Side-chain swaps in a nanobody against a rhodanese domain-containing protein

The target is a rhodanese domain-containing protein from Phycisphaerales, possibly just one domain of it: MNDRPALTDQGLPERYFLKEEWELTPRNVKAMLDAGEDFVLIDCRMEQEYQLVHIAGSTLHILQKIGDDLPDLVDDYADKKVVCYCHHGARSMQMTAILRDAGVPDTWAMAGGIDLWAIDIEPGMVRY

The starting nanobody, numbered sequentially rather than by an antibody scheme, is: EVQLVESGGGLVQAGGSLRLSCVASGINANLKAMAWYRQPPGNERDWVATIFGGITFYADSVKGRFTVSRDNAKNTLYLQMNSLEPEDTATYYCWDLDRLIWGQGTLVTVSS

In silico complex, binder last:
Amino acid sequence: MNDRPALTDQGLPERYFLKEEWELTPRNVKAMLDAGEDFVLIDCRMEQEYQLVHIAGSTLHILQKIGDDLPDLVDDYADKKVVCYCHHGARSMQMTAILRDAGVPDTWAMAGGIDLWAIDIEPGMVRY
Amino acid sequence: EVQLVESGGGLVQAGGSLRLSCVASGINANLKAMAWYRQPPGNERDWVATIFGGITFYADSVKGRFTVSRDNAKNTLYLQMNSLEPEDTATYYCWDLDRLIWGQGTLVTVSS
């Protein structure tokens, strides 16, 4: 059973320390989607997690397999804004660092991952 | 800080069984999304099984022979391995998908 923490007016749990140079909030990402902004949303979880539930419009690029995909991702996304998410945020922070280092400088991690998204943005999504 | 420690590996003949354990210790060591990987000698780590939300998934090579489970009261992840084959020889690791931590591994050797 996953709890539903109290959220700040920015949509973050009170004890969550947002890394402003690296992270966007789920509310930021939702606003970008609603506005039709040109960005890439990457789900960096395992395939089985994606099959259970994922954010519509996301593309799966599994963190543990990123070495295989990296040259193509850089070719495709170097000039784009990229937002990565995972379950709670740790994997997407690693993915963000990898992509920035490889030549995709406008890459961000979504704070709190799909779990926070399910709490604040899409109530009713399966949580695990 | 949470640590994962695997145990239960050893030498077993083909057709045999072993049960591996992965114990999580530390403050707030609750298990959520977990996986088993294995590293055959001289090779990269391969995915074996994943468990999250009461749902389990398996690599094709182990379906029907391996079962992942957990005991949340003991913060312990298990891998029951039946009908072992020589190609199952590997160091087995548990992996916490949310904390990004690996255990130290436990060696399984399956002799023909």

Every structure here, like every gain, loss or unchanged result, is a computational estimate rather than a measurement.

1. With leucine in place of the binder's Phe57, predicted affinity for the target falls sharply. Phe57, in CDR2, rests against Gln48 on a target helix, whereas the leucine candidate has no reliable modelled pose. A flat ring can cover a glutamine side chain in a way that branched leucine may not. The starting design remains the template, the best design so far and the base for the next swap.

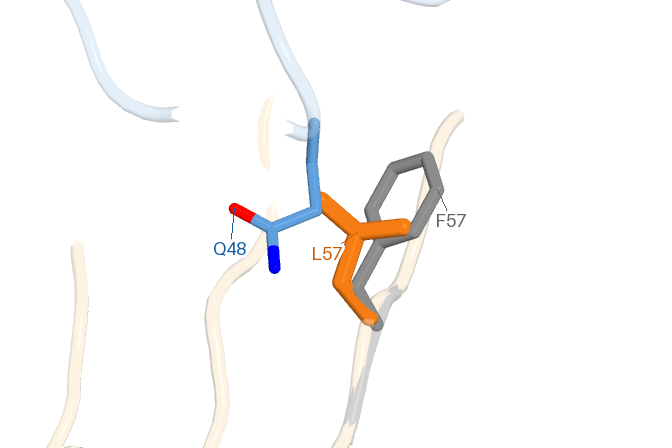
Leucine in place of Phe57 near target Gln48, with the variant laid onto the earlier pose, the old side chain gray, the new one orange and target residues blue. Each close-up shows one of several predicted models, with close polar atoms joined by dashes; the description keeps to bonds found in a majority of the models.

2. Introducing tryptophan in place of Leu97, in the binder's CDR3, is predicted to lower binding greatly. Leu97 lies against target Met46 and Arg91, and its backbone forms a hydrogen bond with that arginine. The model cannot place the tryptophan candidate with confidence, perhaps because the double ring is too bulky for this spot. The template is unchanged.

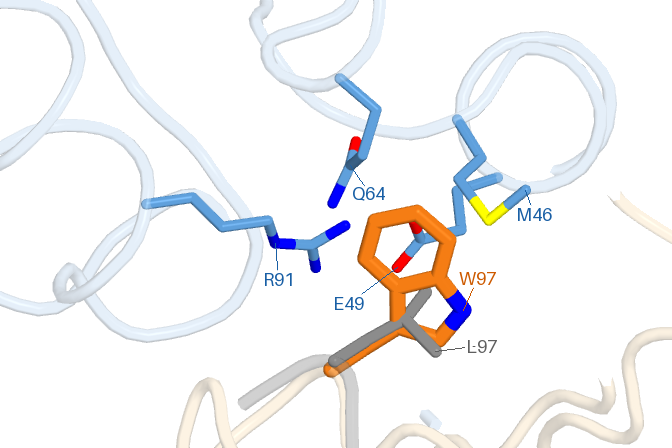
Tryptophan in place of Leu97, laid onto the earlier pose, with target Met46, Glu49, Gln64 and Arg91.

3. Given histidine in place of Phe57, the binder is expected to hold the target far more loosely. Again no dependable pose emerges, and the template stands. Histidine is flat and aromatic, but smaller and more polar than phenylalanine, which suggests that covering target Gln48 takes more than just any ring.

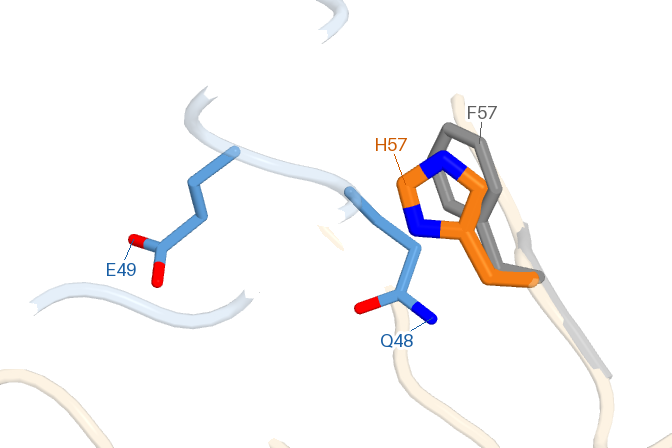
Histidine in place of Phe57, laid onto the earlier pose, with target Gln48 and Glu49.

4. The candidate with isoleucine in place of both Thr50 and Leu100 shows increased predicted affinity. In CDR2, Thr50 only grazes target Met46, while Ile50 settles against Met46 and Gln48. In CDR3, Ile100 meets the same target residues as the leucine: Ala90, Arg91 and Gln94. Replacing a hydroxyl with more hydrocarbon beside a methionine is a plausible source of the gain, but neither swap is tested alone. Although binder Glu44 now lies near the like-charged target Asp68, this candidate becomes the template.

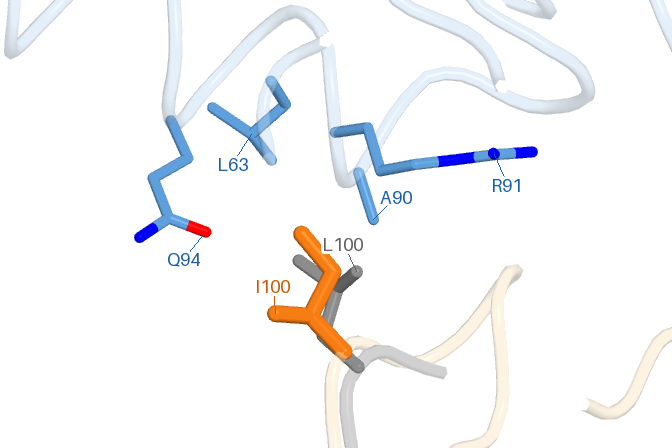
Isoleucine in place of Leu100, with target Leu63, Ala90, Arg91 and Gln94.

5. Introducing valine in place of Phe52, in the binder's CDR2, is predicted to lower binding. The phenylalanine spans target Gln48, Glu49, Leu52 and Tyr128, whereas valine reaches only Glu49 and Tyr128. The short side chain probably leaves nonpolar surface uncovered, so the template keeps Phe52.

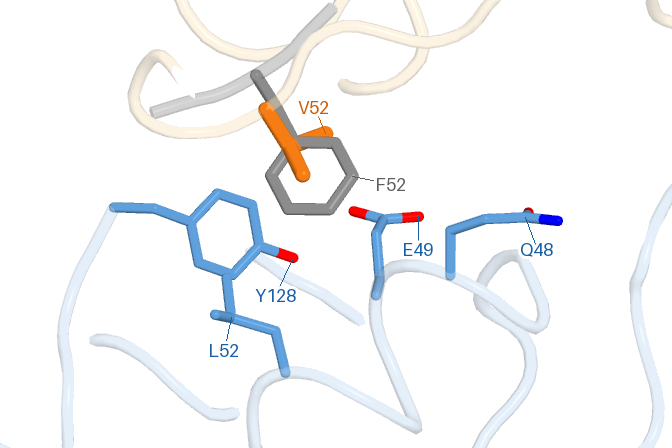
Valine in place of Phe52, with target Gln48, Glu49, Leu52 and Tyr128.

6. With tryptophan in place of Leu97, now on the template carrying Ile50 and Ile100, the binder is predicted to bind much more loosely. This time there is a pose, but a different one. Trp97 lies against target Tyr16, Gly89, Ala90 and Met93, having left Met46 and Arg91. Together with candidate 2, this suggests that the original arrangement cannot accommodate the large ring. Leu97 stays.

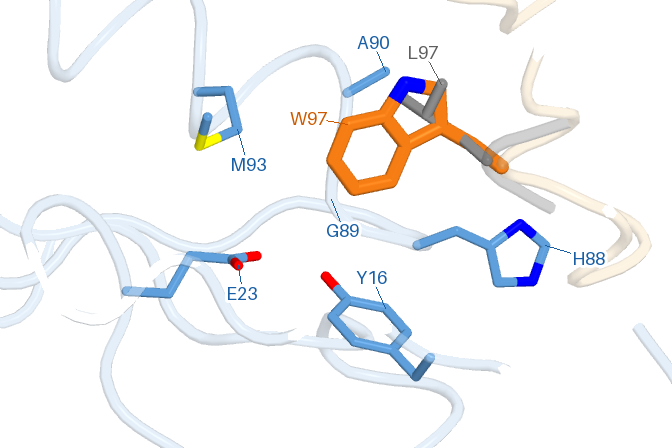
Tryptophan in place of Leu97, with the old binder laid onto the new pose, near target Tyr16, Glu23, His88, Gly89, Ala90 and Met93.

7. The variant with valine in place of Leu97 suffers a large drop in computed affinity. Valine still touches target Arg91 but gives up Met46 and the backbone hydrogen bond. Elsewhere, binder Trp47 loses target Met46 and binder Phe52 loses target Leu52, while binder Lys32 picks up target Met1. Position 97 thus appears sensitive to too little bulk as well as too much, and the template is retained.

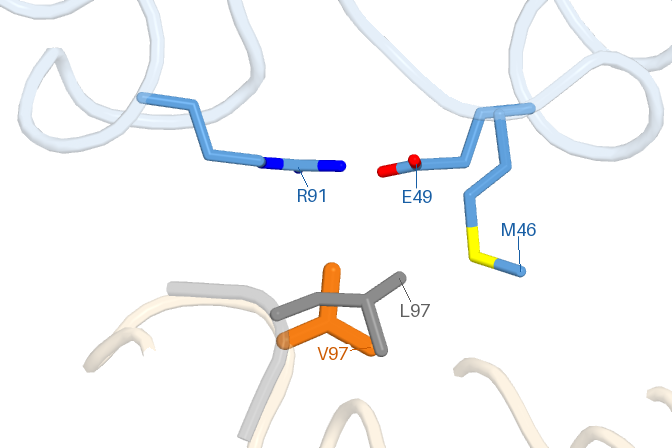
Valine in place of Leu97, with target Met46, Glu49 and Arg91.

8. Introducing glutamate in place of both Phe52 and Phe57 is expected to weaken binding severely. The rings cover target Gln48, Glu49, Leu52 and Tyr128 between them, and without them the model finds no convincing pose. Burying a charge costs its contact with water, and target Glu49 could repel it besides. The two swaps cannot be judged separately, and neither is kept.

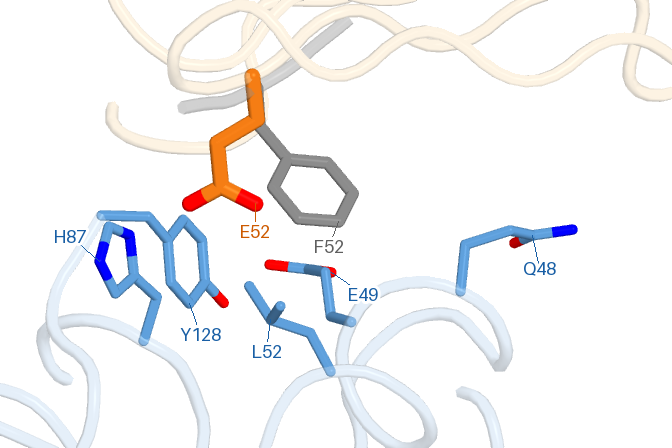
Glutamate in place of Phe52, laid onto the earlier pose, with target Gln48, Glu49, Leu52, His87 and Tyr128.

9. With tyrosine in place of Ile55, in CDR2, the binder is predicted to grip the target more tightly. Both side chains lean on target Leu52, so the contacts alone do not explain the gain. The broad ring may simply cover that leucine more fully. Tyr55 joins the template.

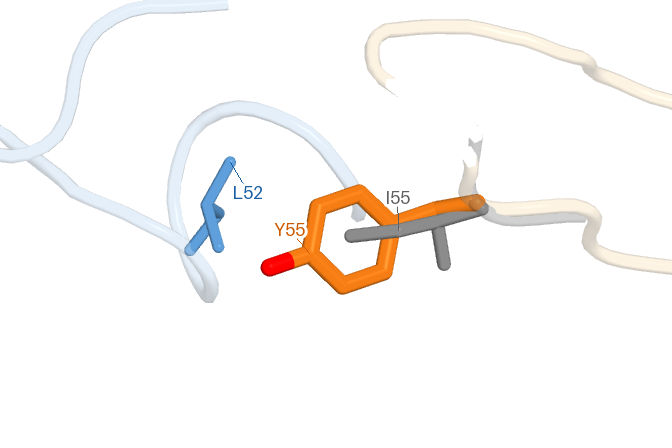
Tyrosine in place of Ile55, beside target Leu52.

10. The candidate with histidine in place of Asp98 and asparagine in place of Ile100 has much lower predicted affinity. Asp98, in CDR3, touches target His87 and His88, hydrogen bonds to His87 and forms a salt bridge with Arg91. His98 retains only His88, to which it hydrogen bonds. Asn100 stays against target Ala90 and Arg91 and hydrogen bonds to Gln94, and binder Trp95 gains contact with Arg91. The new bonds seem a poor trade for a charge pair and a nonpolar side chain, though either swap could dominate. Both are dropped.

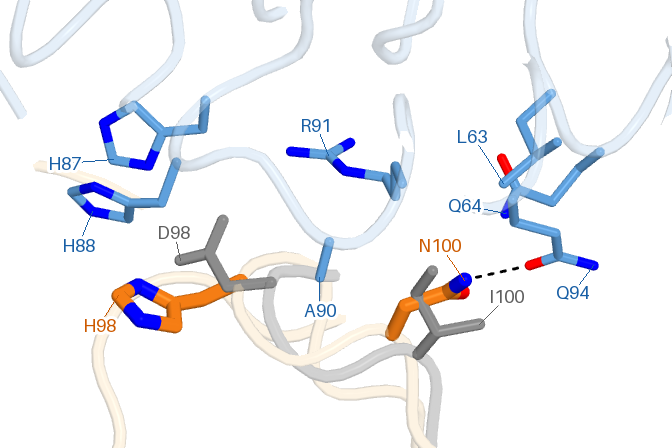
Asparagine in place of Ile100 and histidine in place of Asp98, with target Leu63, Gln64, His87, His88, Ala90, Arg91 and Gln94.

11. Introducing leucine in place of Phe52 is predicted to raise binding. The new side chain lets go of target Gln48 but keeps Glu49, Leu52 and Tyr128, and binder Tyr55 now also reaches target Val126. Compare the valine of candidate 5, which loses the target's Leu52 as well. Leucine may be long enough to hold that contact yet compact enough to let the neighboring tyrosine settle in. This candidate is the new template.

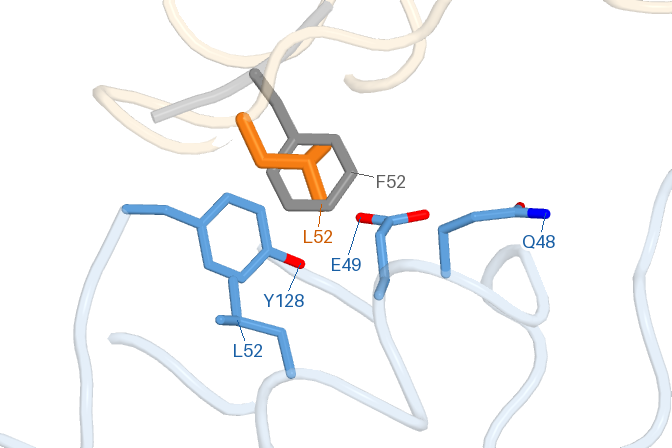
Leucine in place of Phe52, with target Gln48, Glu49, Leu52 and Tyr128.

12. With isoleucine in place of the binder's Leu52 and valine in place of Leu97, the modelled hold on the target is far looser. Ile52 keeps target Glu49 and Tyr128 but misses target Leu52. In the current template, Leu97 lies against target Met46 and Glu49. Val97 leaves both and touches Arg91, preserving the backbone hydrogen bond, while binder Tyr37 gains Met46. Val97 is already costly alone in candidate 7, so the share due to Ile52 is unknown. The template keeps both leucines.

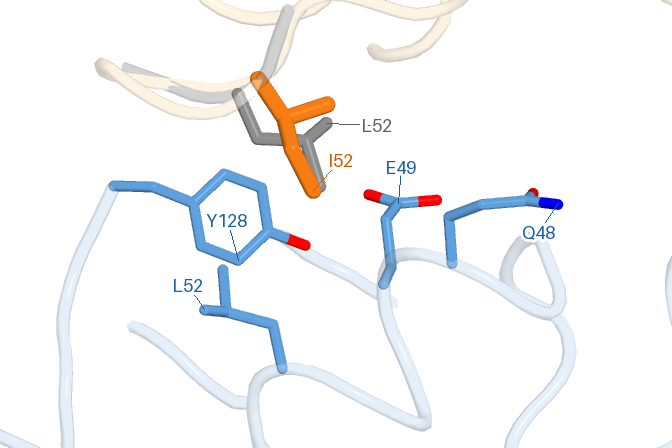
Isoleucine in place of binder Leu52, with target Gln48, Glu49, Leu52 and Tyr128.

13. The variant with alanine in place of binder Leu52 and valine in place of Phe57 shows a steep decrease in predicted affinity. No trustworthy pose remains. Both swaps shrink CDR2 side chains, probably removing too much of the surface that meets target Gln48, Glu49, Leu52 and Tyr128. Neither is carried forward.

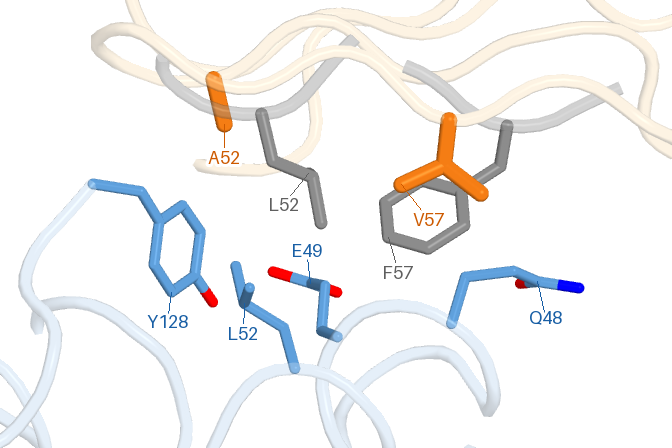
Alanine in place of binder Leu52 and valine in place of Phe57, with target Gln48, Glu49, Leu52 and Tyr128.

14. Introducing glutamate in place of binder Leu52 and isoleucine in place of Tyr55 is predicted to lower binding drastically. The pose becomes uncertain, and the template stands. Isoleucine gives up the ring that rests on target Leu52 and Val126, but earlier templates dock with Ile55. The likelier cause is therefore the glutamate, a negative charge in a position that faces target Glu49, although it is not tested alone.

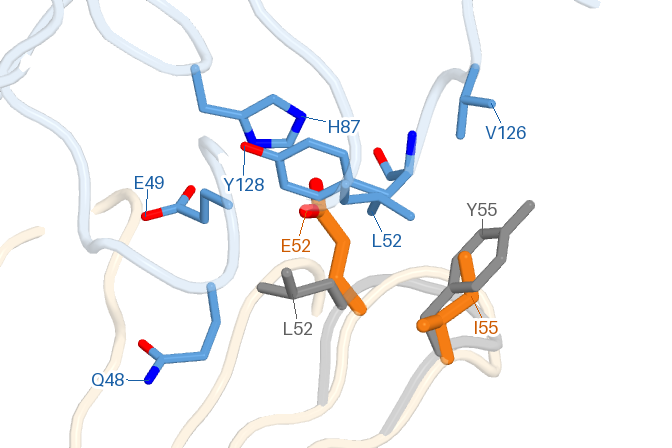
Glutamate in place of binder Leu52 and isoleucine in place of Tyr55, laid onto the earlier pose, with target Gln48, Glu49, Leu52, His87, Val126 and Tyr128.

15. With valine in place of both Phe57 and Ile100, the binder is expected to bind far more loosely. Val57 still touches target Gln48, and Val100 still touches Ala90, Arg91 and Gln94, though binder Trp95 slips off target Met46. These contacts do little to explain so large a loss. Smaller side chains can meet the same partners while covering less of them, and candidates 1 and 3 cast suspicion on position 57. The template does not change.

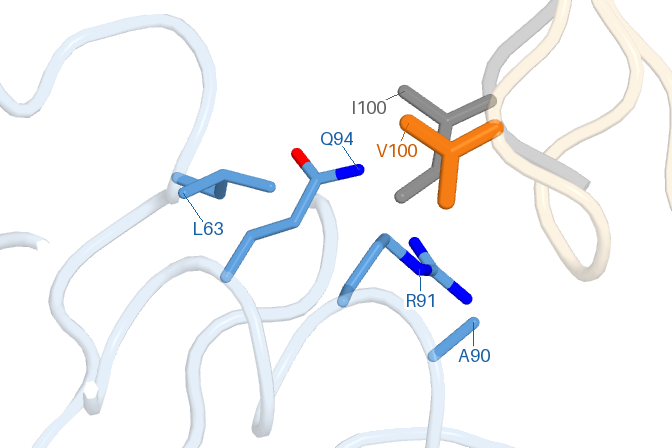
Valine in place of Ile100, with target Leu63, Ala90, Arg91 and Gln94.

16. The candidate with proline in place of Lys32, in CDR1, roughly maintains the template's predicted affinity. Lys32 merely brushes target Tyr128, and proline has no consistent target contact, so this side chain probably contributes little. Binder Trp95 again loses target Met46, suggesting that this loss alone does not account for candidate 15. With no clear gain, the template keeps Lys32.

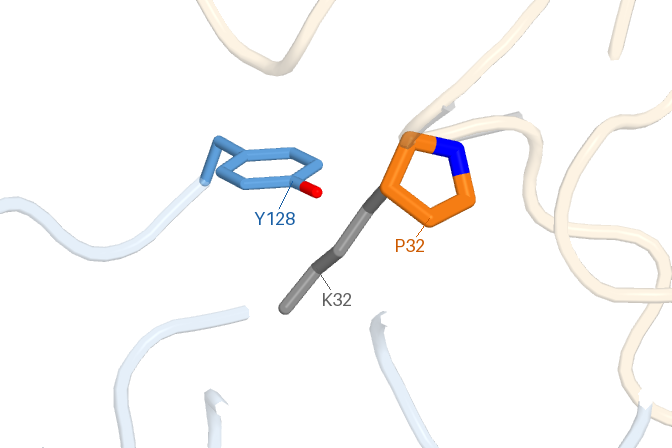
Proline in place of Lys32, near target Tyr128.

17. Introducing leucine in place of Ile50 and glutamate in place of Leu97 is predicted to cut binding sharply. Both original residues lie against target Met46, with Ile50 also meeting Gln48 and Leu97 also meeting Glu49. The candidate cannot be docked with any certainty. A carboxylate between a methionine and another glutamate looks more disruptive than a change in branching, but the swaps are not separated. Neither enters the template.

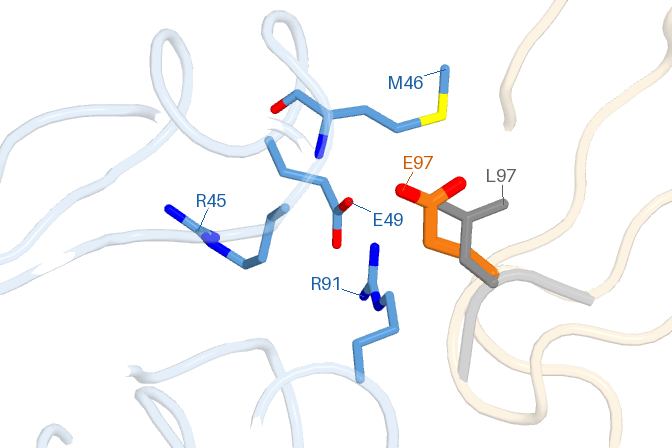
Glutamate in place of Leu97, laid onto the earlier pose, with target Arg45, Met46, Glu49 and Arg91.

18. With arginine in place of Ala33 and asparagine in place of Tyr55, predicted binding is much looser. Ala33, in CDR1, sits against target Tyr128. Arg33 keeps that contact, reaches target His87, and hydrogen bonds to both His87 and the Tyr128 backbone. Asn55, however, hardly reaches target Leu52 and loses Val126. Binder Tyr37 gains target Met46 and binder Leu52 gains Gln48, but Trp95 loses Met46 and Asp98 loses its salt bridge with target Arg91. As in candidate 10, new hydrogen bonds apparently fail to repay a lost charge pair and reduced nonpolar contact. Both swaps are set aside.

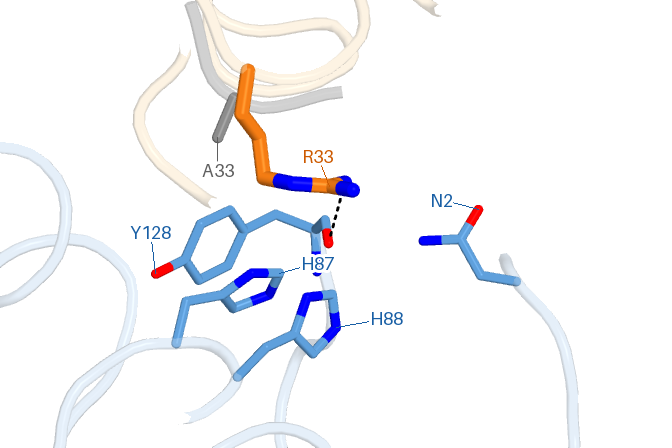
Arginine in place of Ala33, with target Asn2, His87, His88 and Tyr128.

The best design overall is candidate 11, which differs from the start by Ile50, Leu52, Tyr55 and Ile100. Its predicted binding is far better than the starting design's, and its interface is modelled with confidence.

Its sequence is: EVQLVESGGGLVQAGGSLRLSCVASGINANLKAMAWYRQPPGNERDWVAIILGGYTFYADSVKGRFTVSRDNAKNTLYLQMNSLEPEDTATYYCWDLDRIIWGQGTLVTVSS

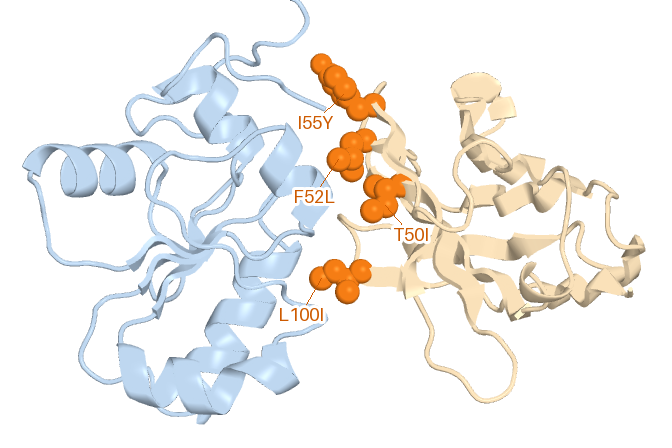
The whole final complex, with the target pale blue, the binder pale orange and the side chains that differ from the start as orange spheres.

For this target, the predictions favor well-fitted nonpolar side chains around a single charge pair. In CDR2, they favor phenylalanine at 57 over target Gln48, leucine at 52 reaching target Glu49, Leu52 and Tyr128, and tyrosine at 55 over target Leu52 and Val126. In CDR3, they favor leucine at 97, against target Met46 and Glu49 with its backbone bonded to Arg91. Aspartate at 98 supplies the bond to target His87 and the salt bridge to Arg91, though it is only ever replaced alongside another swap. Isoleucines at 50 and 100 are favored as a pair, the first on target Met46 and Gln48, the second on Ala90, Arg91 and Gln94. Binder Ala33, Trp47 and Trp95 complete the interface, while position 32 seems to matter little.

The predictions argue against leucine or histidine at 57, tryptophan or valine at 97, and valine at 52. With less certainty, because the evidence comes from paired swaps, they also discourage acidic side chains at 52, 57 or 97, near target Gln48 and Glu49, and giving up nonpolar contact or the Arg91 salt bridge in exchange for extra hydrogen bonds.